A binder for this site on the Bordetella DUF3806 domain-containing protein had to cover nonpolar side chains on several helices while accommodating the acidic residues among them, a polar loop and a charged N-terminal segment. Burying nonpolar surface is generally favorable, but stripping water from polar groups is costly unless they find new partners.

Target sequence: MERKLPYPPTPEHAPDLAAVVVNVVKNIEDVTLDYSPASLQVIDRLIQDFHAAGNAASAVGNTVFLFGCYAGEVMVRHLHGRWHHADQSPIGAFDPSGNIPLVVQLPSGGWYNPIAKAFKELENGAEDSLTFFYQVVAAQSGQTEPLRARRVKD

Starting minibinder, 80 residues: SEEEEDEEAAEAIRRRIEELLEELAEARRSGDKEAFRKVFRFLLFAVFELKAYKPEEVERYLSLLKAIYRRVRVEAAELE

Computed backbone of the complex, before any changes:
Amino acid sequence: MERKLPYPPTPEHAPDLAAVVVNVVKNIEDVTLDYSPASLQVIDRLIQDFHAAGNAASAVGNTVFLFGCYAGEVMVRHLHGRWHHADQSPIGAFDPSGNIPLVVQLPSGGWYNPIAKAFKELENGAEDSLTFFYQVVAAQSGQTEPLRARRVKD
Amino acid sequence: SEEEEDEEAAEAIRRRIEELLEELAEARRSGDKEAFRKVFRFLLFAVFELKAYKPEEVERYLSLLKAIYRRVRVEAAELE
Repeated sequence: MERKLPYPPTPEHAPDLAAVVVNVVKNIEDVTLDYSPASLQVIDRLIQDFHAAGNAASAVGNTVFLFGCYAGEVMVRHLHGRWHHADQSPIGAFDPSGNIPLVVQLPSGGWYNPIAKAFKELENGAEDSLTFFYQVVAAQSGQTEPLRARRVKD
Repeated sequence: SEEEEDEEAAEAIRRRIEELLEELAEARRSGDKEAFRKVFRFLLFAVFELKAYKPEEVERYLSLLKAIYRRVRVEAAELE
């Protein structure tokens, strides 16, 4: 299903899609998202509530897509990621339907799909949280930098 | 077709809104204020979802939700 979004789902507009989430969550939840990694807990709560209530992707899919864009923007800002069209990446080549058009690449060269992860959380609940996903990715990024600095001293 | 897919998506969202309105009424009858707040928030997200397909229907649903919310506030004030 082609998603109808307030901005095109392109790398140039992915930050605009994330900003829609900040506005919607402020209006509905009276919570101000600040793009911090900790703020992903708010997004997780909302997706987990949708999961527990039995909401199918057909009924909340645009909202969950946008929540994934927000998570990706957190990665861009705090892990120095960049948005890419999914078809420019190895993980996009494995989804011929084109359902998830955007991915994030980190300086390490790793490719990640926070939008797909948000849909996994909708399907599976807390075991696929965006917070845990971010923590694993952040730890992988930190392992290449802090461990090497400590090993050089030794 | 694209038009048929859009109408199918809108219809799924409308069906979800109808289910949530029933849940809202049940939460109100039972006096479960926490469930009422949660379901009300789900309704706001469902209306936001519908906006992508049927923006012309959004004001009607928002007006309905405002009327429901205002009635709940009036009832709460009368108990104080």

All structures and outcomes here were computed predictions, not measurements, and real binding may differ.

Initially, the binder's second helix presented Phe42, Leu44, Phe45 and Phe48 to the nonpolar surface, flanked by Arg41 and Glu49, while its first helix contributed Asp6 and Arg16. Each mutant was made from, and compared with, the best design so far, called the template. All substitutions were in the binder.

## Mutant 1: Asp6 and Glu49

Threonine in place of Asp6 and asparagine in place of Glu49 were predicted to destabilize the complex greatly. A salt bridge to target Lys4 became a hydrogen bond. Glu49 had hydrogen-bonded to the target backbone from Gly61 to Thr63, and the shorter asparagine lost the Gly61 bond and packing against Ala59 and Asn62. Either change could have been responsible.

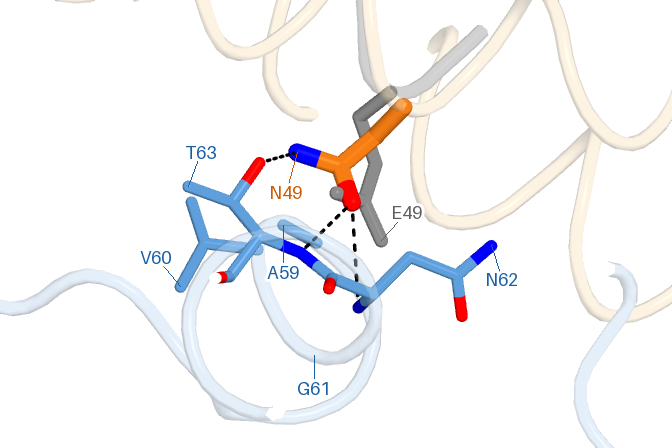
Asparagine (orange) in place of Glu49 (gray), with target Ala59 to Thr63 in blue. Throughout, dashed lines are the polar contacts of just the one model drawn; a bond that most other predictions lack is treated as absent in the text.

## Mutant 2: Arg16 and Glu49

With lysine in place of Arg16 and threonine in place of Glu49, the design was far less likely to bind, by the model. Arg16 had hydrogen-bonded to target Asn55 and rested against Ala59, beside the backbone held by Glu49. The mutant could not be placed reliably, so the fate of these contacts was unknown.

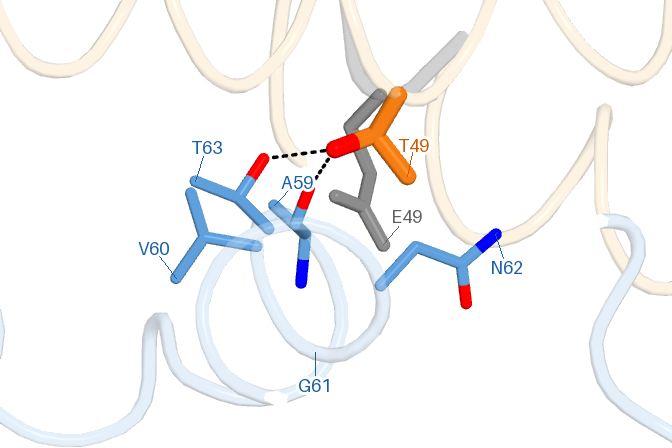
Threonine in place of Glu49, beside target Ala59 to Thr63.

## Mutant 3: Phe45 and Ala76

Tyrosine in place of Phe45, with glycine in place of Ala76, was predicted to bind better, and this mutant became the template. The ring kept its contacts with target Val24, Ile28, Phe50 and Thr63, gave up Leu46 and Phe67, and gained a hydrogen bond to Glu29. Tyrosine plausibly suited a nonpolar patch bordered by a carboxylate. Position 76, in the third helix, made no steady target contact, although its contribution was not tested separately.

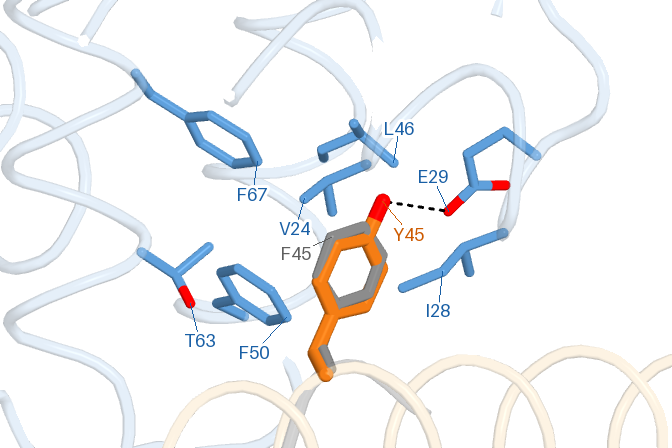
Tyrosine in place of Phe45, among target Val24, Ile28, Glu29 and Phe50.

## Mutant 4: Tyr45, Phe48 and Glu49

Leucine in place of Tyr45, asparagine in place of Phe48 and aspartate in place of Glu49 were computed to be highly unfavorable. No dependable arrangement emerged. Phe48 had covered target Val20, Val24 and Leu66, so removing both rings probably sacrificed nonpolar burial, while the shorter acid may have reached the target backbone less easily.

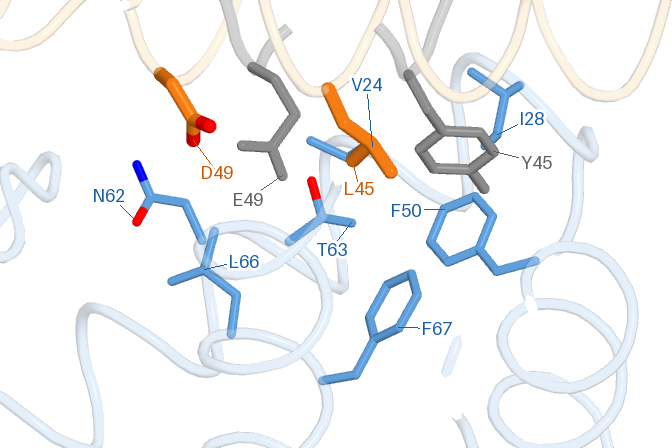
Leucine in place of Tyr45 and aspartate in place of Glu49, near target Val24, Phe50 and Thr63.

## Mutant 5: Arg41, Phe42 and Tyr53

A mutant with tyrosine in place of Arg41, histidine in place of Phe42 and phenylalanine in place of Tyr53 was predicted to bind far worse. In the template, Arg41 formed salt bridges with target Glu29 and Asp49, Phe42 lay against target Asp49, Phe50 and Ala53, and Tyr53 met target Lys4. Losing the positive charge may have mattered, but the mutant's position was too uncertain to tell.

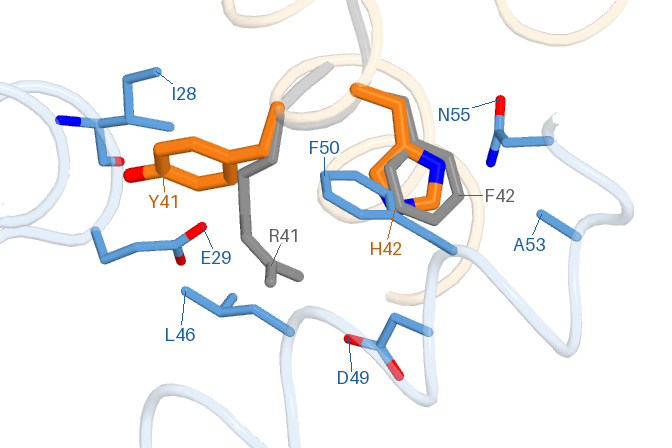
Tyrosine in place of Arg41 and histidine in place of Phe42, overlaid on the template's pose near target Glu29, Asp49 and Phe50.

## Mutant 6: Phe42 and Leu44

Glutamine in place of Phe42 and alanine in place of Leu44 were predicted to destabilize the complex. Gln42 retained only target Phe50, while Ala44 still touched target Ile28. Among other changes, binder Arg41 lost its salt bridge to target Asp49. Reduced nonpolar coverage was a likely cost.

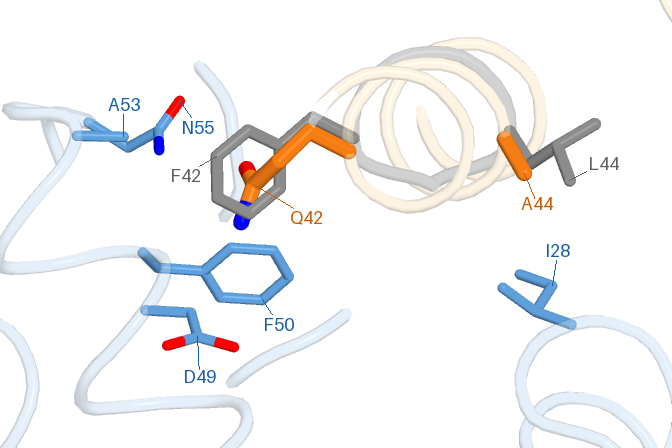
Glutamine in place of Phe42 and alanine in place of Leu44, with target Ile28, Asp49 and Phe50.

## Mutant 7: Ala12 and Glu78

Proline in place of Ala12 and asparagine in place of Glu78 made binding more likely, by the model, and both were carried forward. Unlike the alanine, Pro12 reached target Ser58, whereas loop position 78 had no steady partner before or after. Binder Arg16 and Glu49 gained hydrogen bonds to the backbone of target Ala53 and Gly61, respectively. Proline restricts backbone geometry and may have adjusted the seating of the first helix.

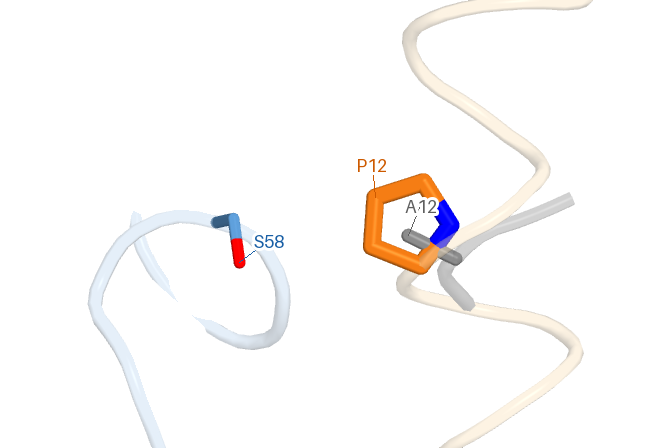
Proline in place of Ala12, beside target Ser58.

## Mutant 8: Glu8 and Phe42

Alanine in place of Glu8 and leucine in place of Phe42 left predicted binding essentially unchanged, and the template was retained. Position 8, in the first helix, lost contact with target Met1. Leu42 kept target Asp49 and Phe50 but not Ala53, and binder Arg41 lost its bridge to target Asp49. An aromatic ring thus appeared dispensable at position 42 in this setting.

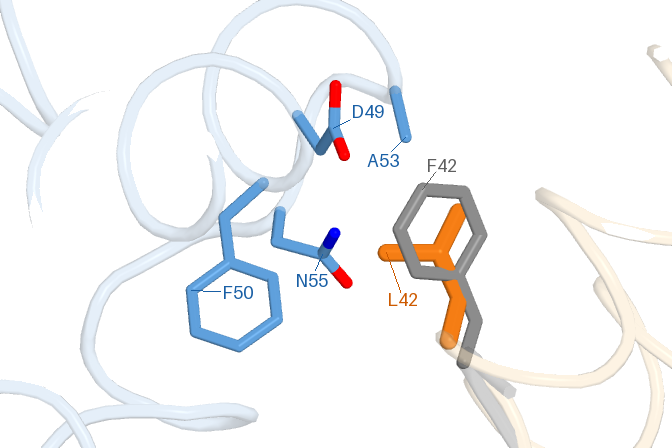
Leucine in place of Phe42, near target Asp49, Phe50 and Ala53.

## Mutant 9: Arg41 and Phe42

Asparagine in place of Arg41, with isoleucine in place of Phe42, was computed to be very unfavorable. The prediction settled on no credible complex. Asparagine could not reproduce the salt bridges to target Glu29 and Asp49, and β-branched isoleucine may have fitted against target Phe50 less well than leucine had.

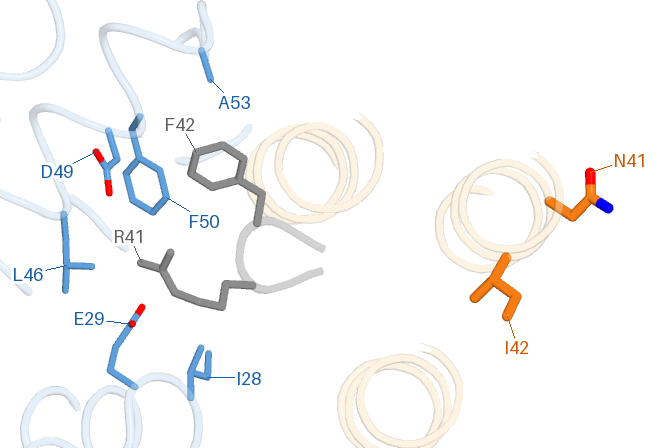
Asparagine in place of Arg41 and isoleucine in place of Phe42, overlaid on the template's pose near target Glu29, Asp49 and Phe50.

## Mutant 10: Pro12 and Glu49

With histidine in place of Pro12 and methionine in place of Glu49, the design was predicted to bind much worse. Its orientation was unresolved. Histidine may have been too bulky beside target Ser58, and methionine offered a long side chain without glutamate's hydrogen bonds to the target backbone.

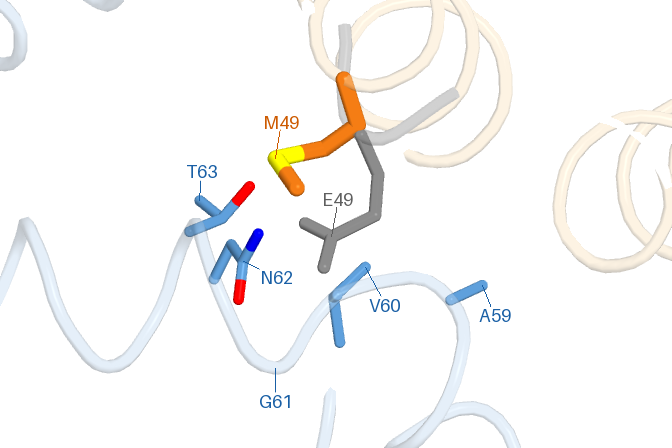
Methionine in place of Glu49, beside target Ala59 to Thr63.

## Mutant 11: Ala9 and Phe42

Glutamate in place of Ala9 and lysine in place of Phe42 made binding far less likely, by the model. Both put charges where nonpolar residues had met the target, at its Met1 and around its Phe50, respectively. Desolvating them may have been costly, though no trustworthy structure was available to check.

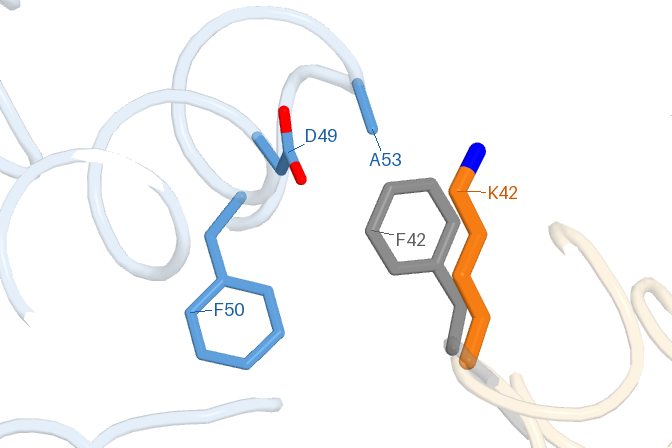
Lysine in place of Phe42, near target Asp49, Phe50 and Ala53.

## Mutant 12: Ala46, Glu49 and Val72

Leucine in place of Ala46, alanine in place of Glu49 and threonine in place of Val72 were predicted to stabilize the complex, and all entered the template. Binder Leu46 made a new contact with target Ala59. Ala49 gave up glutamate's hydrogen bonds and only grazed target Thr63, while position 72, in the third helix, remained without steady contact.

Those hydrogen bonds were therefore not essential. Added nonpolar packing and relief from burying a carboxylate may have outweighed them, but neither effect was isolated, and every earlier replacement of Glu49 had also come with other substitutions.

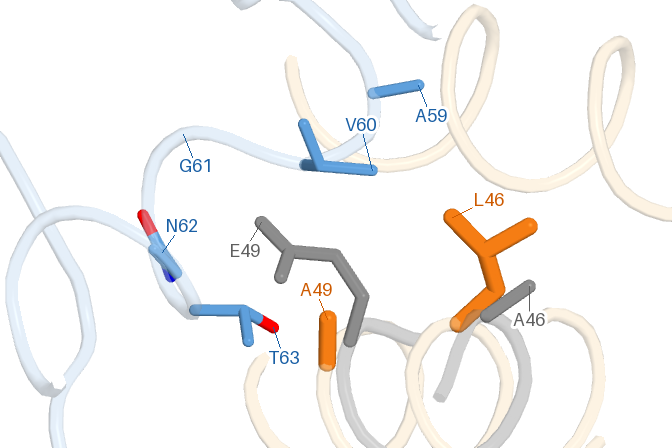
Alanine in place of Glu49 and leucine in place of Ala46, beside target Ala59 to Thr63.

## Mutant 13: Arg16 and Leu46

Phenylalanine in place of Arg16 and valine in place of Leu46 were computed to be strongly unfavorable. Phe16 lay against target Asn55, Ala56 and Ala59 but lacked arginine's hydrogen bonds to Asn55 and the Ala53 backbone. Val46 still met target Ala59, while binder Pro12 left target Ser58. The lost hydrogen bonds offered one explanation, and valine's lower helix propensity another.

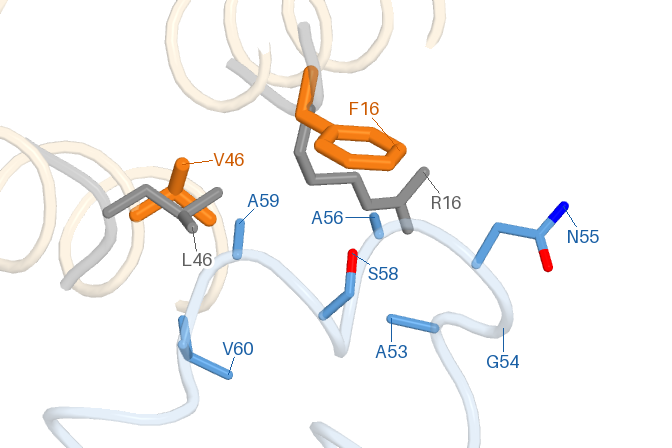
Phenylalanine in place of Arg16 and valine in place of Leu46, with target Ala53, Asn55 and Ala59.

## Mutant 14: Asp6 and Tyr45

The mutant carrying tyrosine in place of Asp6 and leucine in place of Tyr45 was predicted to bind far worse. It had no well-defined placement. The new side chains could supply neither the salt bridge to target Lys4 nor the hydrogen bond to target Glu29, and both losses may have contributed.

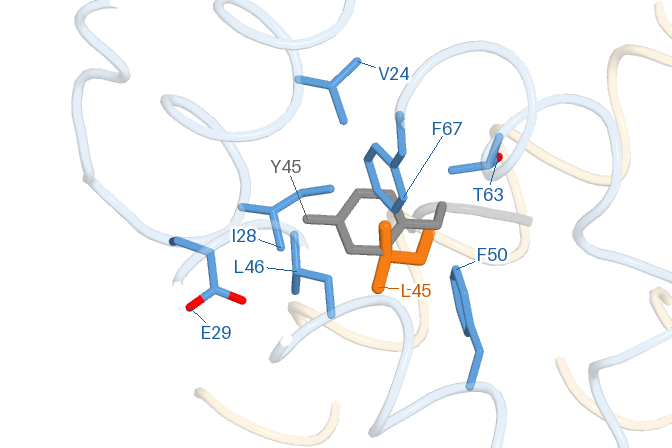
Leucine in place of Tyr45, among target Val24, Ile28, Glu29 and Phe50.

## Mutant 15: Pro12 and Tyr45

Alanine in place of Pro12 and phenylalanine in place of Tyr45 were predicted to destabilize the complex severely. Without the proline that met target Ser58 and the hydroxyl that bonded to target Glu29, the binding geometry became uncertain. Both restored residues had been tolerated in the starting design, so the binder may have depended more on Pro12 or Tyr45 once Glu49 was gone.

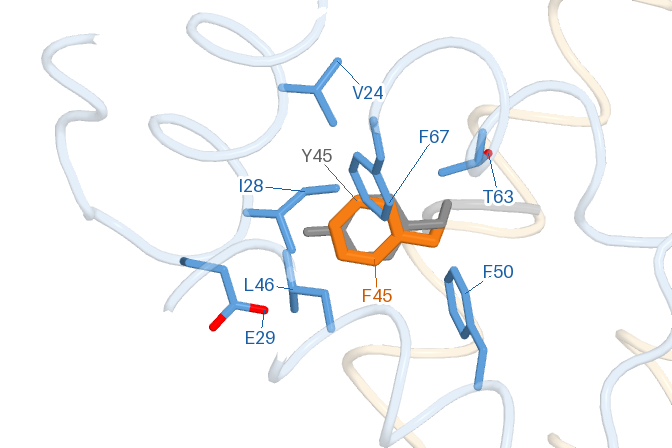
Phenylalanine in place of Tyr45, near target Ile28, Glu29 and Phe50.

## Mutant 16: Tyr45 and Ala52

With glutamate in place of Tyr45 and serine in place of Ala52, binding was much less likely, by the model. Glu45 sat among target Ile28, Leu46 and Phe50 and close to Asp49, suggesting both charge burial and repulsion. The binder shifted, its position 52 exchanged target Lys4 for Asn62, and its Arg16 lost target Asn55 and Ala59.

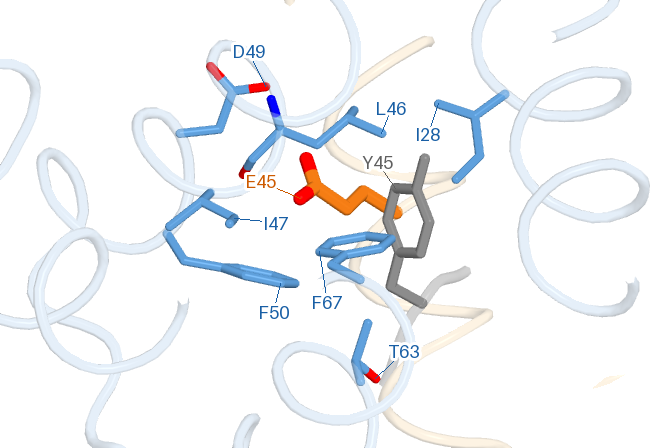
Glutamate in place of Tyr45, with target Ile28, Leu46, Asp49 and Phe50.

## Mutant 17: Arg16, Leu44 and Tyr53

Asparagine in place of Arg16, valine in place of Leu44 and glutamate in place of Tyr53 were computed to be highly unfavorable. Tyr53 had hydrogen-bonded to target Asn62 and the Lys4 backbone, Leu44 had covered target Ile28, and Arg16 had reached target Ala53 and Asn55. The shorter replacements may have fallen short of these partners, but no reliable complex was obtained.

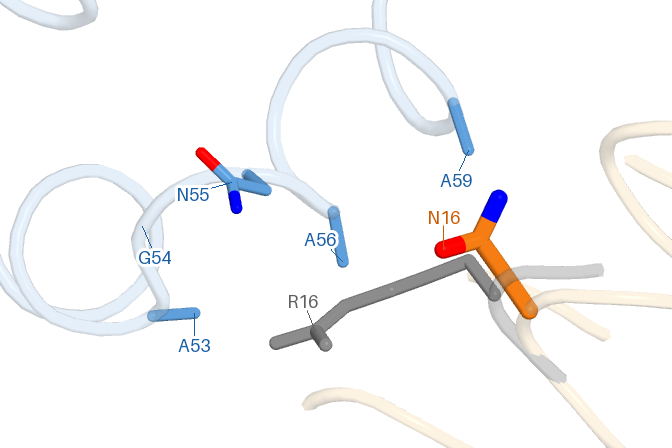
Asparagine in place of Arg16, near target Ala53, Asn55 and Ala59.

## Mutant 18: Phe42, Leu46 and Tyr53

A mutant with methionine in place of Phe42, arginine in place of Leu46 and phenylalanine in place of Tyr53 was predicted to bind much worse. The binder moved, leaving Met42 without a steady partner and Phe53 only brushing target Met1 and Asn62. Arg46 met target Phe50 and hydrogen-bonded to Asn55, perhaps displacing binder Arg16, which lost its own hydrogen bonds there.

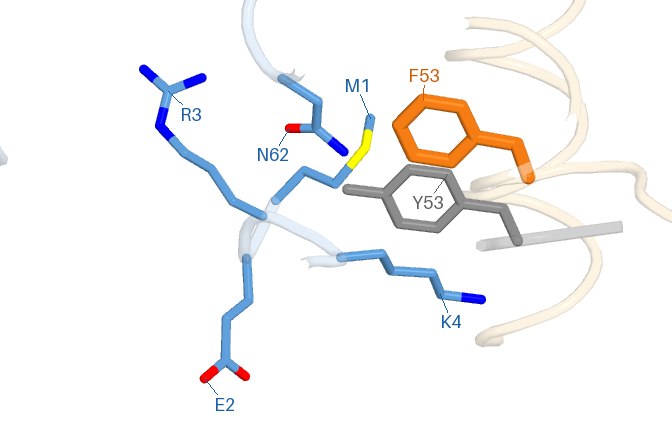
Phenylalanine in place of Tyr53, beside target Met1 to Lys4 and Asn62.

## The resulting design

Mutant 12 was the best overall and was predicted to bind far better than the starting design. It had acquired Pro12, Tyr45, Leu46, Ala49, Thr72, Gly76 and Asn78.

Final sequence: SEEEEDEEAAEPIRRRIEELLEELAEARRSGDKEAFRKVFRFLLYLVFALKAYKPEEVERYLSLLKAIYRRTRVEGANLE

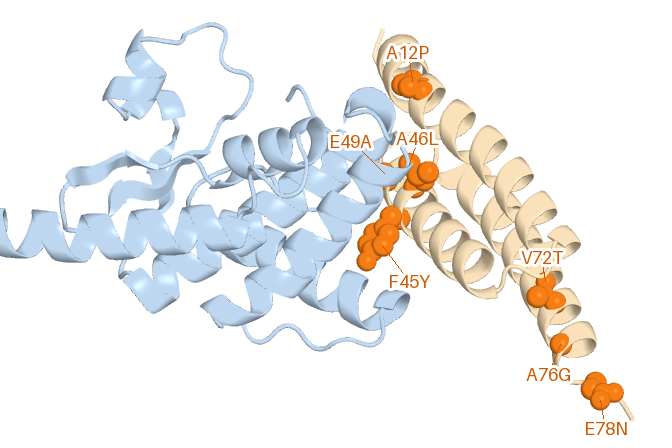
The final complex, with the target pale blue, the binder pale orange and side chains differing from the start as orange spheres.

The predictions favored a largely nonpolar face on the binder's second helix, centered on Tyr45, whose ring covered target Val24, Ile28, Phe50 and Phe67 while its hydroxyl engaged Glu29. Around it, they favored phenylalanine or leucine at position 42, leucine at 44, phenylalanine at 48, and leucine at 46 combined with alanine at 49. At the edges, the preferred binder paired Asp6 with target Lys4, Arg41 with target Glu29, Arg16 with target Ala53 and Asn55, Tyr53 with target Lys4 and Asn62, and Pro12 with target Ser58.

Because substitutions were always combined, these preferences remained inferences. The predictions argued against charges at binder positions 42, 45 and 46, against removing the ring or hydroxyl of Tyr45, and against surrendering peripheral salt bridges or hydrogen bonds without a compensating gain in fit.